Scientist: The target is a homolog of the co-chaperone protein HscB from Lautropia, possibly just one domain of it.

Target sequence: MTARSAFDRSLFELLGLPERFALDPADLEARHHRFQAVVHPDRHVGGSDHDRRLALQLAAQGNEAFRVLSDPCQRAAYLCERHGASVDAERNTAMPSAFLVEQMAWREDIDEVRDMGDLEAAHRLQARLEAERNRVIDSIATLIDEQGDYPAAAMQVRQLMFFERLRTNLADVVRQMGQG

Starting minibinder: GPIDLFDFFYPLLINEDKSIDKRFFALRYLAEELAENYPDKFDLDELKEEISKYENTPEGYDEALEYVREIVEEND

Co-folded model of the target and the binder:
């Protein structure tokens, strides 16, 4: 991969969005829809094979941009990477052990509500987890959009990734309780 | 890679202030993260099944930890 240069077009630029963490989901959806309407292969059916191949490539890029920018975790990771702050966990033997202790406590709580079959407790746990997830997202927004502190944001994104996995796990638990 | 994730969990995996049950819980948590982050290399059901074969004792835990360390190294 070539070095990130002034000539690389970002996913934000592709969809005509300002490069910020904070964005309006409805605006993102509208810009994605407009982009796909312009580049969709069906609008180029009568063109050359080159034109159709280019349209397919652009459509794929637009879908990628929408996928990445729609998810706060992926959006933040993308922004951090563009500014030289990798969020890969491979270098983080220095992550505070207190964070992992907290994550274990969350997983123990999830297992407990599953074992008890207590749907109301599971919903209360979902609300607590969502509140923590939102606090981390708000911190990321401040670090990126207000402070330009991408290394600190990258650490918060790593934490967000753990919370997203908890969220998925607990959602699966709740779904299984509803099926039984 | 998988070694970096193992190293991230390592302080929790060797914390002798925690009961054997809690250390096994941490080890299974690492297994979940390995399968999530490297699905082409690790199968969660297989990891959990292998870990479950070890005795719920300090010695059994040490053997389970070594098993996981070895497969992480083999797949890095």
């Amino acid at each position: 991969m070539t070095a990130r240069s002034a000539f690389d077009r970002s996913l934000f630029e592709l969809l005509g969005l300002p490069e910020r963490f904070a964005l309006d989901p409805a605006d993102l959806e509208a810009r994605h829809h407009r982009f796909q309407a312009v580049v969709h292969p069906d609008r180029h059916v009568g063109g050359s094979d080159h034109d159709r191949r280019l349209a397919l490539q652009l459509a794929a890029q637009g879908n990628e941009a929408f996928r990445v920018l729609s998810d706060p975790c992926q959006r933040a990771a993308y922004l951090c990477e563009r500014h030289g702050a990798s969020v890969d966990a491979e270098r983080n033997t220095a992550m505070p052990s207190a964070f992992l202790v907290e994550q274990m406590a969350w997983r123990e709580d999830i297992d407990e509500v599953r074992d008890m079959g207590d749907l109301e407790a599971a919903h209360r746990l979902q609300a607590r987890l969502e509140a923590e997830r939102n606090r981390v997202i708000d911190s990321i927004a401040t670090l990126i959009d207000e402070q330009g502190d991408y290394p600190a944001a990258a650490m918060q994104v790593r934490q967000l990734m753990f919370f997203e996995r908890l969220r998925t796990n607990l959602a699966d638990v709740v779904r299984q309780m509803g099926q039984g | 890679g998988p070694i970096d994730l193992f190293d991230f969990f390592y302080p929790l995996l060797i914390n002798e202030d925690k009961s054997i049950d809690k250390r096994f819980f941490a080890l299974r948590y690492l297994a979940e993260e390995l399968a999530e982050n490297y699905p082409d290399k690790f199968d969660l059901d297989e990891l959990k099944e292998e870990i479950s074969k070890y005795e719920n004792t300090p010695e059994g835990y040490d053997e389970a930890l070594e098993y996981v360390r070895e497969i992480v190294e083999e797949n890095d």

Where does the binder sit?

Colleague: Against a mostly helical surface. All structures and binding changes here are computed predictions, not observations. Binder F8, F9 and L12 on helix 1 gather around target L100, while F25, A26 and Y29 on helix 2 cover target M104. Binder K22, E32 and E33 pair with target E108, R107 and R165. The binder has 76 residues, so every higher number belongs to the target.

Scientist: Is D4N with K22T predicted to strengthen or weaken binding?

Colleague: To weaken it. Binder D4 only grazes target E90, but K22 forms a salt bridge with E108 that short, neutral threonine cannot make. The design has no reliable pose, so the cause is uncertain.

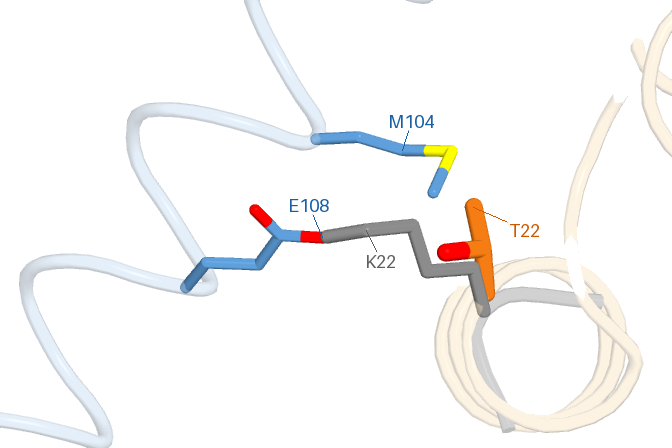
K22T overlaid on the earlier pose near M104 and E108, with the old side chain gray, the new one orange and target residues blue. In every panel, a dashed line is a polar contact in that particular model; a bond that most other predictions lack is treated as absent in the text.

Scientist: Does L12K with Y29A gain or lose affinity against the best design so far?

Colleague: It loses predicted affinity. L12 lies against target L100 and M104, and Y29 spans Q103, M104, R107 and F162. Putting a charge beside that greasy patch while removing a ring probably costs packing.

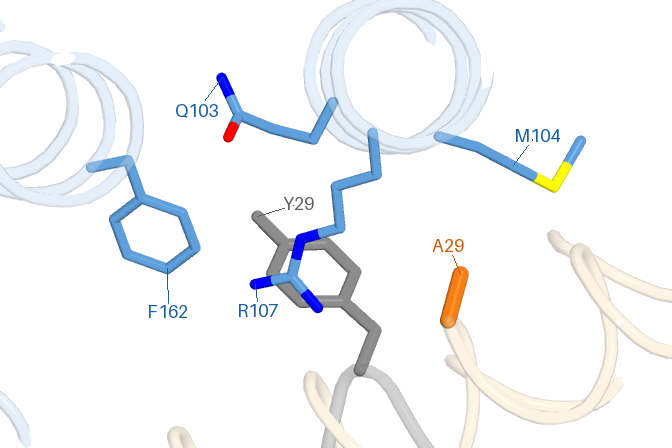
Y29A beside target Q103, M104, R107 and F162.

Scientist: Should D4G with K22H count as a gain of binding?

Colleague: No, predicted binding is about level, so neither change is kept. Glycine removes the side chain near E90, and mostly neutral histidine is a poor charge partner for E108. That salt bridge may be dispensable, though the new pose is uncertain.

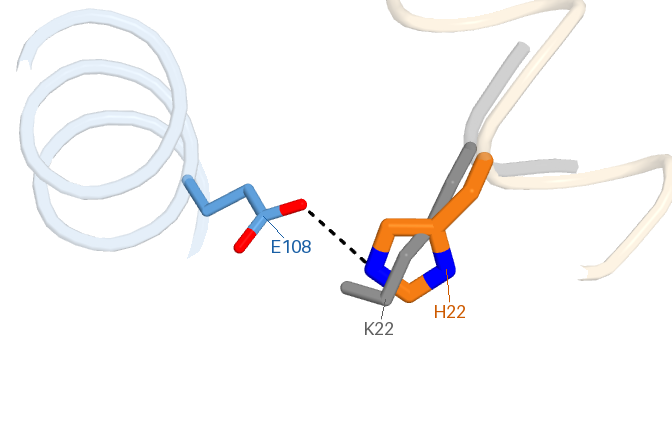
K22H beside target E108.

Scientist: Any binding benefit from F8D with E36S?

Colleague: No predicted benefit, and no harm. D8 gives up phenylalanine's contact with L100 but stays against M95, hydrogen bonds to its backbone and forms a salt bridge with R158. S36 still touches R165. Polar gains may offset the lost packing.

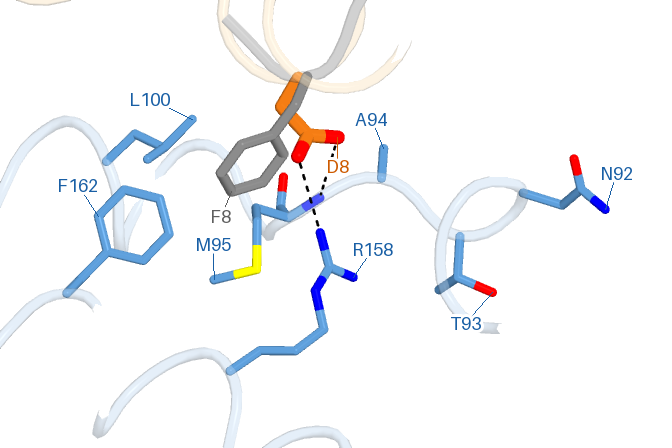
F8D among target M95, L100, R158 and F162.

Scientist: Is binding lost with D7N and F8W?

Colleague: No, it is predicted to be preserved. Position 7 has no stable contact either way. W8 keeps M95 and L100, reaches F162 and hydrogen bonds to the M95 backbone, while binder L12 loses M104. It looks like an even trade, and the starting design stays.

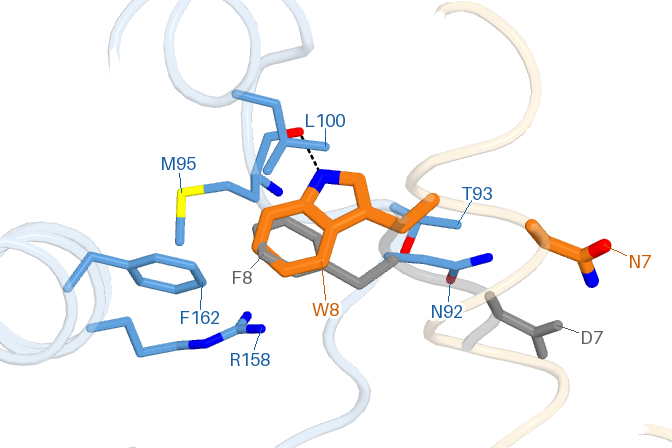
F8W and D7N with target M95, L100 and F162.

Scientist: Do F8V and F9M strengthen or weaken binding?

Colleague: They are predicted to weaken it. Both original rings rest on L100, and F8 also meets M95. The new contacts are unresolved, but simply staying hydrophobic appears insufficient for this pair.

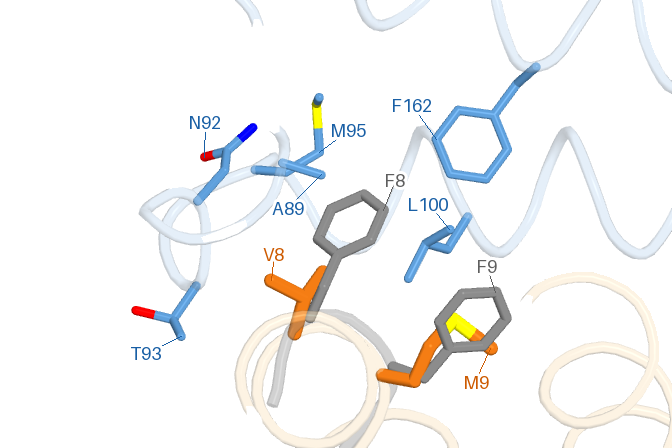
F8V and F9M overlaid on the earlier pose near target M95 and L100.

Scientist: Which way does affinity move with F8R, K22Q and E32I?

Colleague: It is expected to fall. These changes replace the ring on M95 and L100 and remove the charges paired with E108 and R107. Without a dependable pose, I cannot apportion the loss.

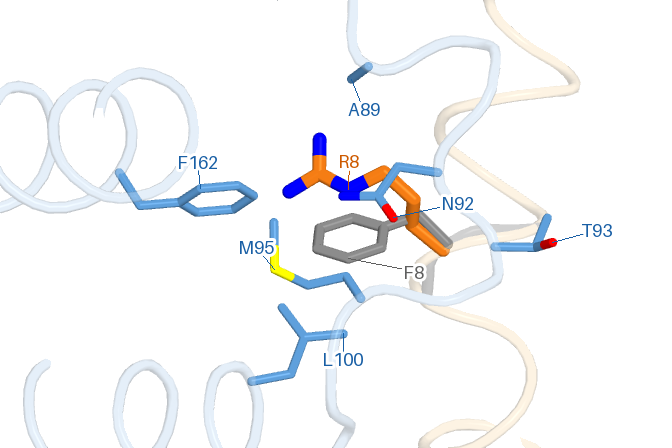
F8R overlaid on the earlier pose near target M95, L100 and F162.

Scientist: Is G1A with Y29Q a gain-of-binding design?

Colleague: No, it loses predicted binding. G1 only brushes E90, whereas Y29 lies centrally, against M104 and its neighbors. Flexible, polar glutamine probably replaces that broad ring poorly, although its effect is not isolated.

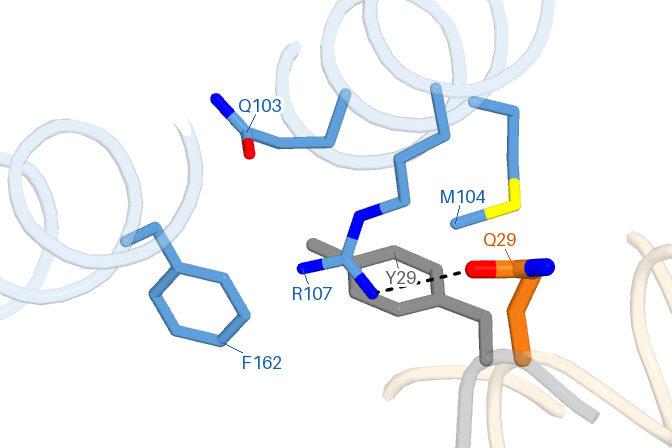
Y29Q beside target Q103, M104, R107 and F162.

Scientist: Any benefit from D4N with K22R?

Colleague: Neither benefit nor harm is predicted. N4 lightly touches E90 and T93. R22 keeps the positive charge and the salt bridge to E108, and the packing it adds there brings no evident advantage.

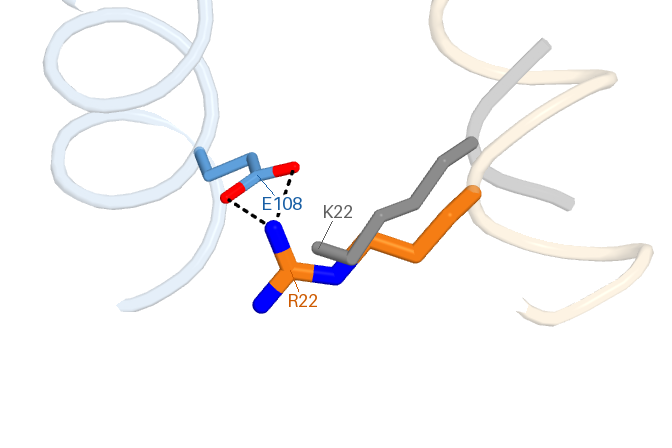
K22R beside target E108.

Scientist: Is binding lost with F9R and L12K?

Colleague: Yes, modelled binding declines. F9 and L12 both cover target L100. No clear pose emerges, but a leucine offers two positive side chains nothing in return for shedding water, which may explain it.

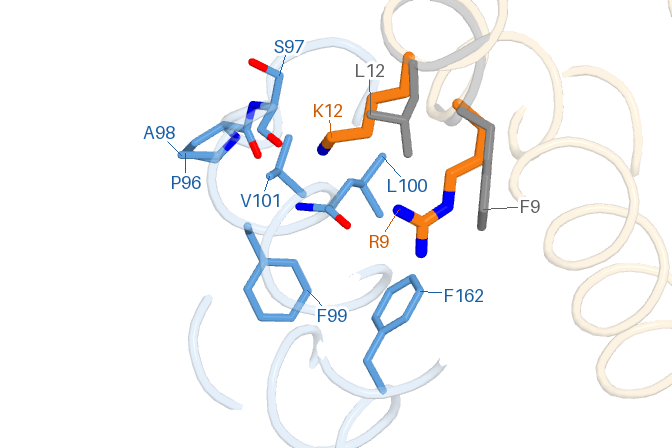
F9R and L12K overlaid on the earlier pose near target L100 and V101.

Scientist: Would L12E with Y29Q make binding stronger or weaker?

Colleague: Weaker, by prediction. Again the leucine on L100 and M104 goes together with the central ring. Either charge at position 12 now accompanies a loss, though always alongside another change.

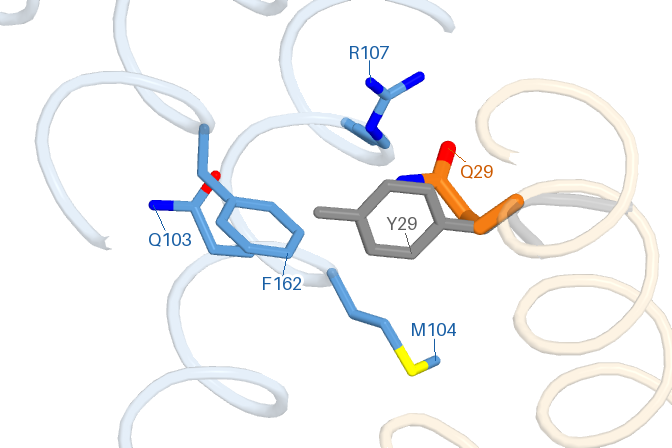
Y29Q overlaid on the earlier pose near target Q103, M104, R107 and F162.

Scientist: Do F8V, F25H and A26W gain or lose affinity?

Colleague: They lose computed affinity. Valine shrinks the side chain on M95 and L100, histidine makes the ring over M104 more polar, and tryptophan may crowd the spot where little A26 meets M104. With the pose uncertain, any of these could contribute.

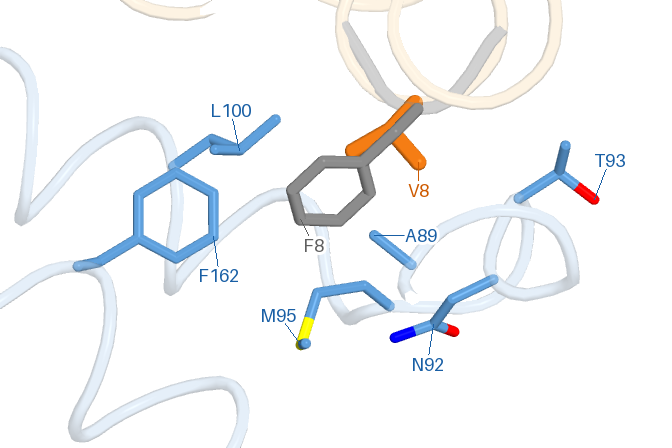
F8V overlaid on the earlier pose near target M95 and L100.

Scientist: Does F8R with E32I count as a gain?

Colleague: No, predicted binding drops, even with K22 intact. Arginine may be unwelcome near target R158, and isoleucine cannot replace the salt bridge from E32 to R107. Neither explanation has a firm pose behind it.

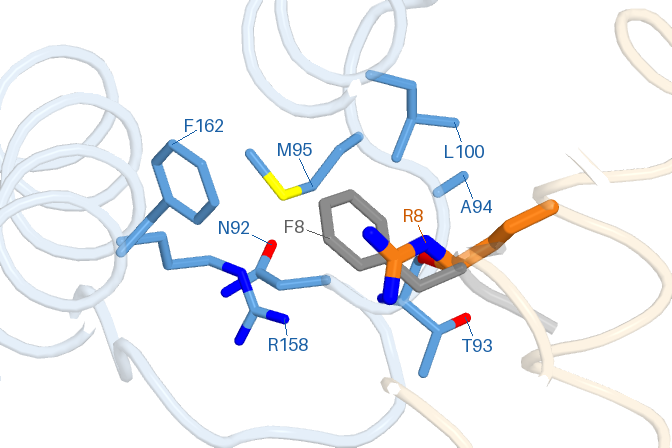
F8R among target M95, L100, R158 and F162.

Scientist: Any benefit from F8M with A26M?

Colleague: None, the pair is a predicted liability. Methionine replaces a rigid ring on M95 and L100, and adds bulk where A26 meets M104. Both positions stay nonpolar, so shape may be the problem. The starting design remains the best so far.

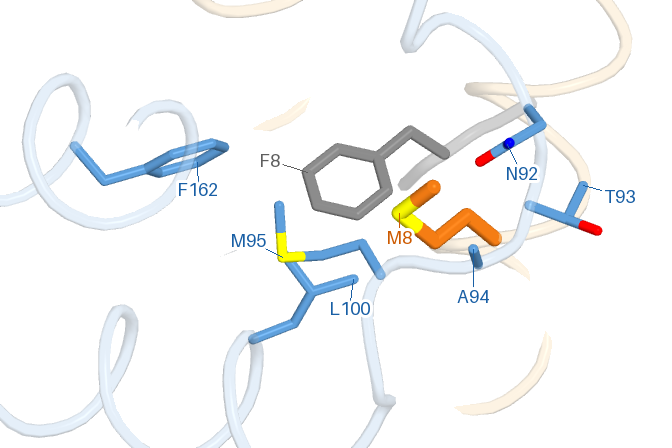
F8M near target M95, L100 and F162.

Scientist: Is binding lost with F8S, Y29W and L30F?

Colleague: No, a large gain is predicted, and all three carry forward. S8 leaves L100 but hydrogen bonds to the M95 backbone, while the larger W29 keeps tyrosine's partners and adds L100. Position 30 has no stable target contact before or after. Binder G1 and L5 gain backbone hydrogen bonds to T93, and K22 loses its salt bridge. Perhaps serine lets helix 1 settle closer while tryptophan covers L100, but no single change can take the credit.

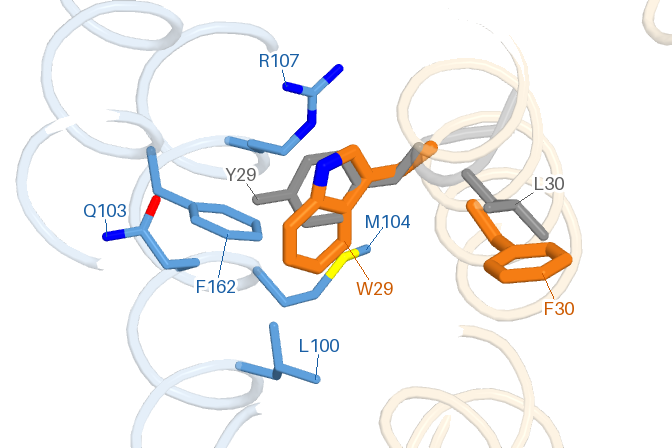
Y29W and L30F with target L100, Q103, M104, R107 and F162.

Scientist: On that design, do E36Y and Y38F strengthen or weaken binding?

Colleague: They are predicted to strengthen it, and both are kept. E36 only skims R165 in that design, whereas Y36 lies against it and forms a hydrogen bond. An aromatic ring suits arginine's flat charged group, which may help. F38, in a loop, keeps tyrosine's contacts with E90 and T93, though losing the hydroxyl could also matter.

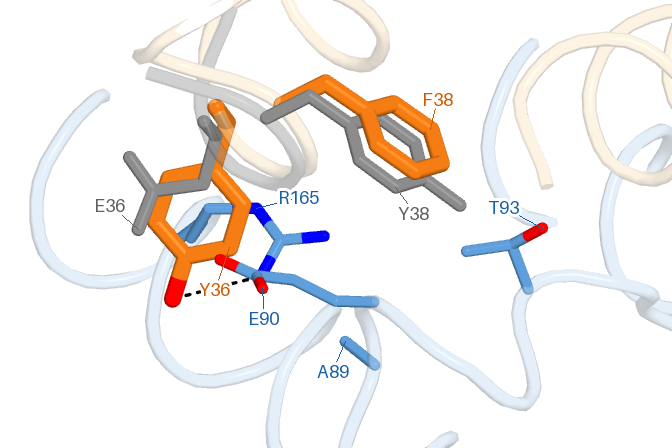
E36Y and Y38F with target E90, T93 and R165.

Scientist: Does K18Y with W29F gain or lose affinity against the best design so far?

Colleague: It gains predicted affinity, and both changes stay. Loop residue K18 hardly reaches E108, but Y18 rests on M104. F29 keeps all of tryptophan's partners, while K22 meets M104 and recovers its salt bridge to E108. Together the changes may enclose that methionine more fully.

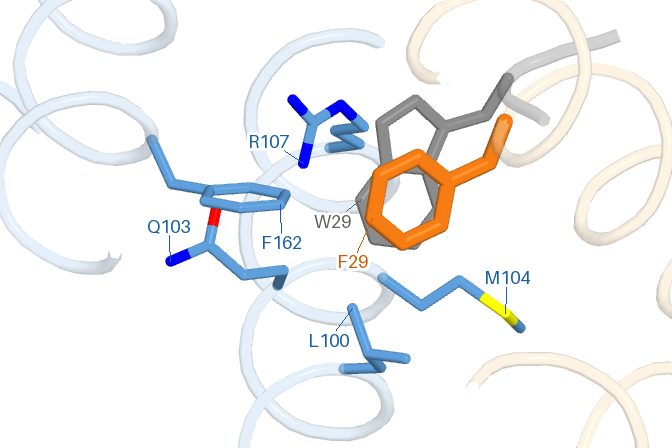
W29F beside target L100, Q103, M104, R107 and F162.

Scientist: Which design is best overall?

Colleague: The one carrying F8S, K18Y, Y29F, L30F, E36Y and Y38F relative to the start. Its predicted binding is far better, and its interface is modelled with confidence.

Final sequence: GPIDLFDSFYPLLINEDYSIDKRFFALRFFAEELAYNFPDKFDLDELKEEISKYENTPEGYDEALEYVREIVEEND

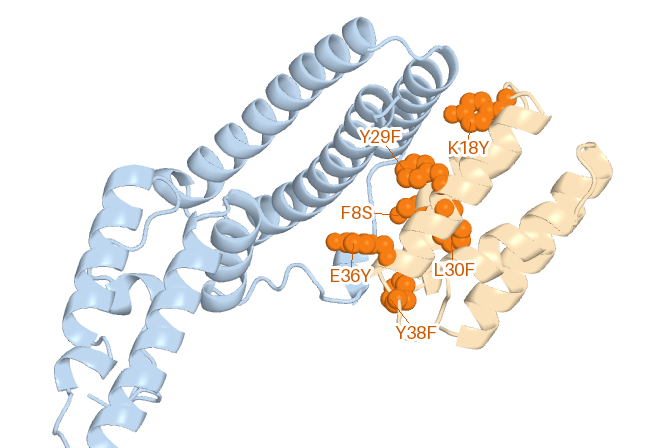
The final complex, with the target pale blue, the binder pale orange and side chains that differ from the start as orange spheres.

Scientist: What does this target want from a binder?

Colleague: The predictions favor hydrophobic cover for target L100 and M104, supplied by binder F9, L12, Y18, F25, a small A26 and an aromatic ring at 29. Around that core, they favor acidic E32 and E33 facing R107 and R165, and tyrosine at 36 against R165. A positive residue at 22 suits E108 but seems optional. At position 8, serine, aspartate and tryptophan all hydrogen bond to the M95 backbone in designs whose predicted binding holds or improves, with serine in the best.

They disfavor charges at 9 and 12, losing the ring at 29, bulk at 26, losing the acid at 32, and valine, methionine or arginine at 8. Each of those warnings comes from combined changes, so it remains an inference for any one position.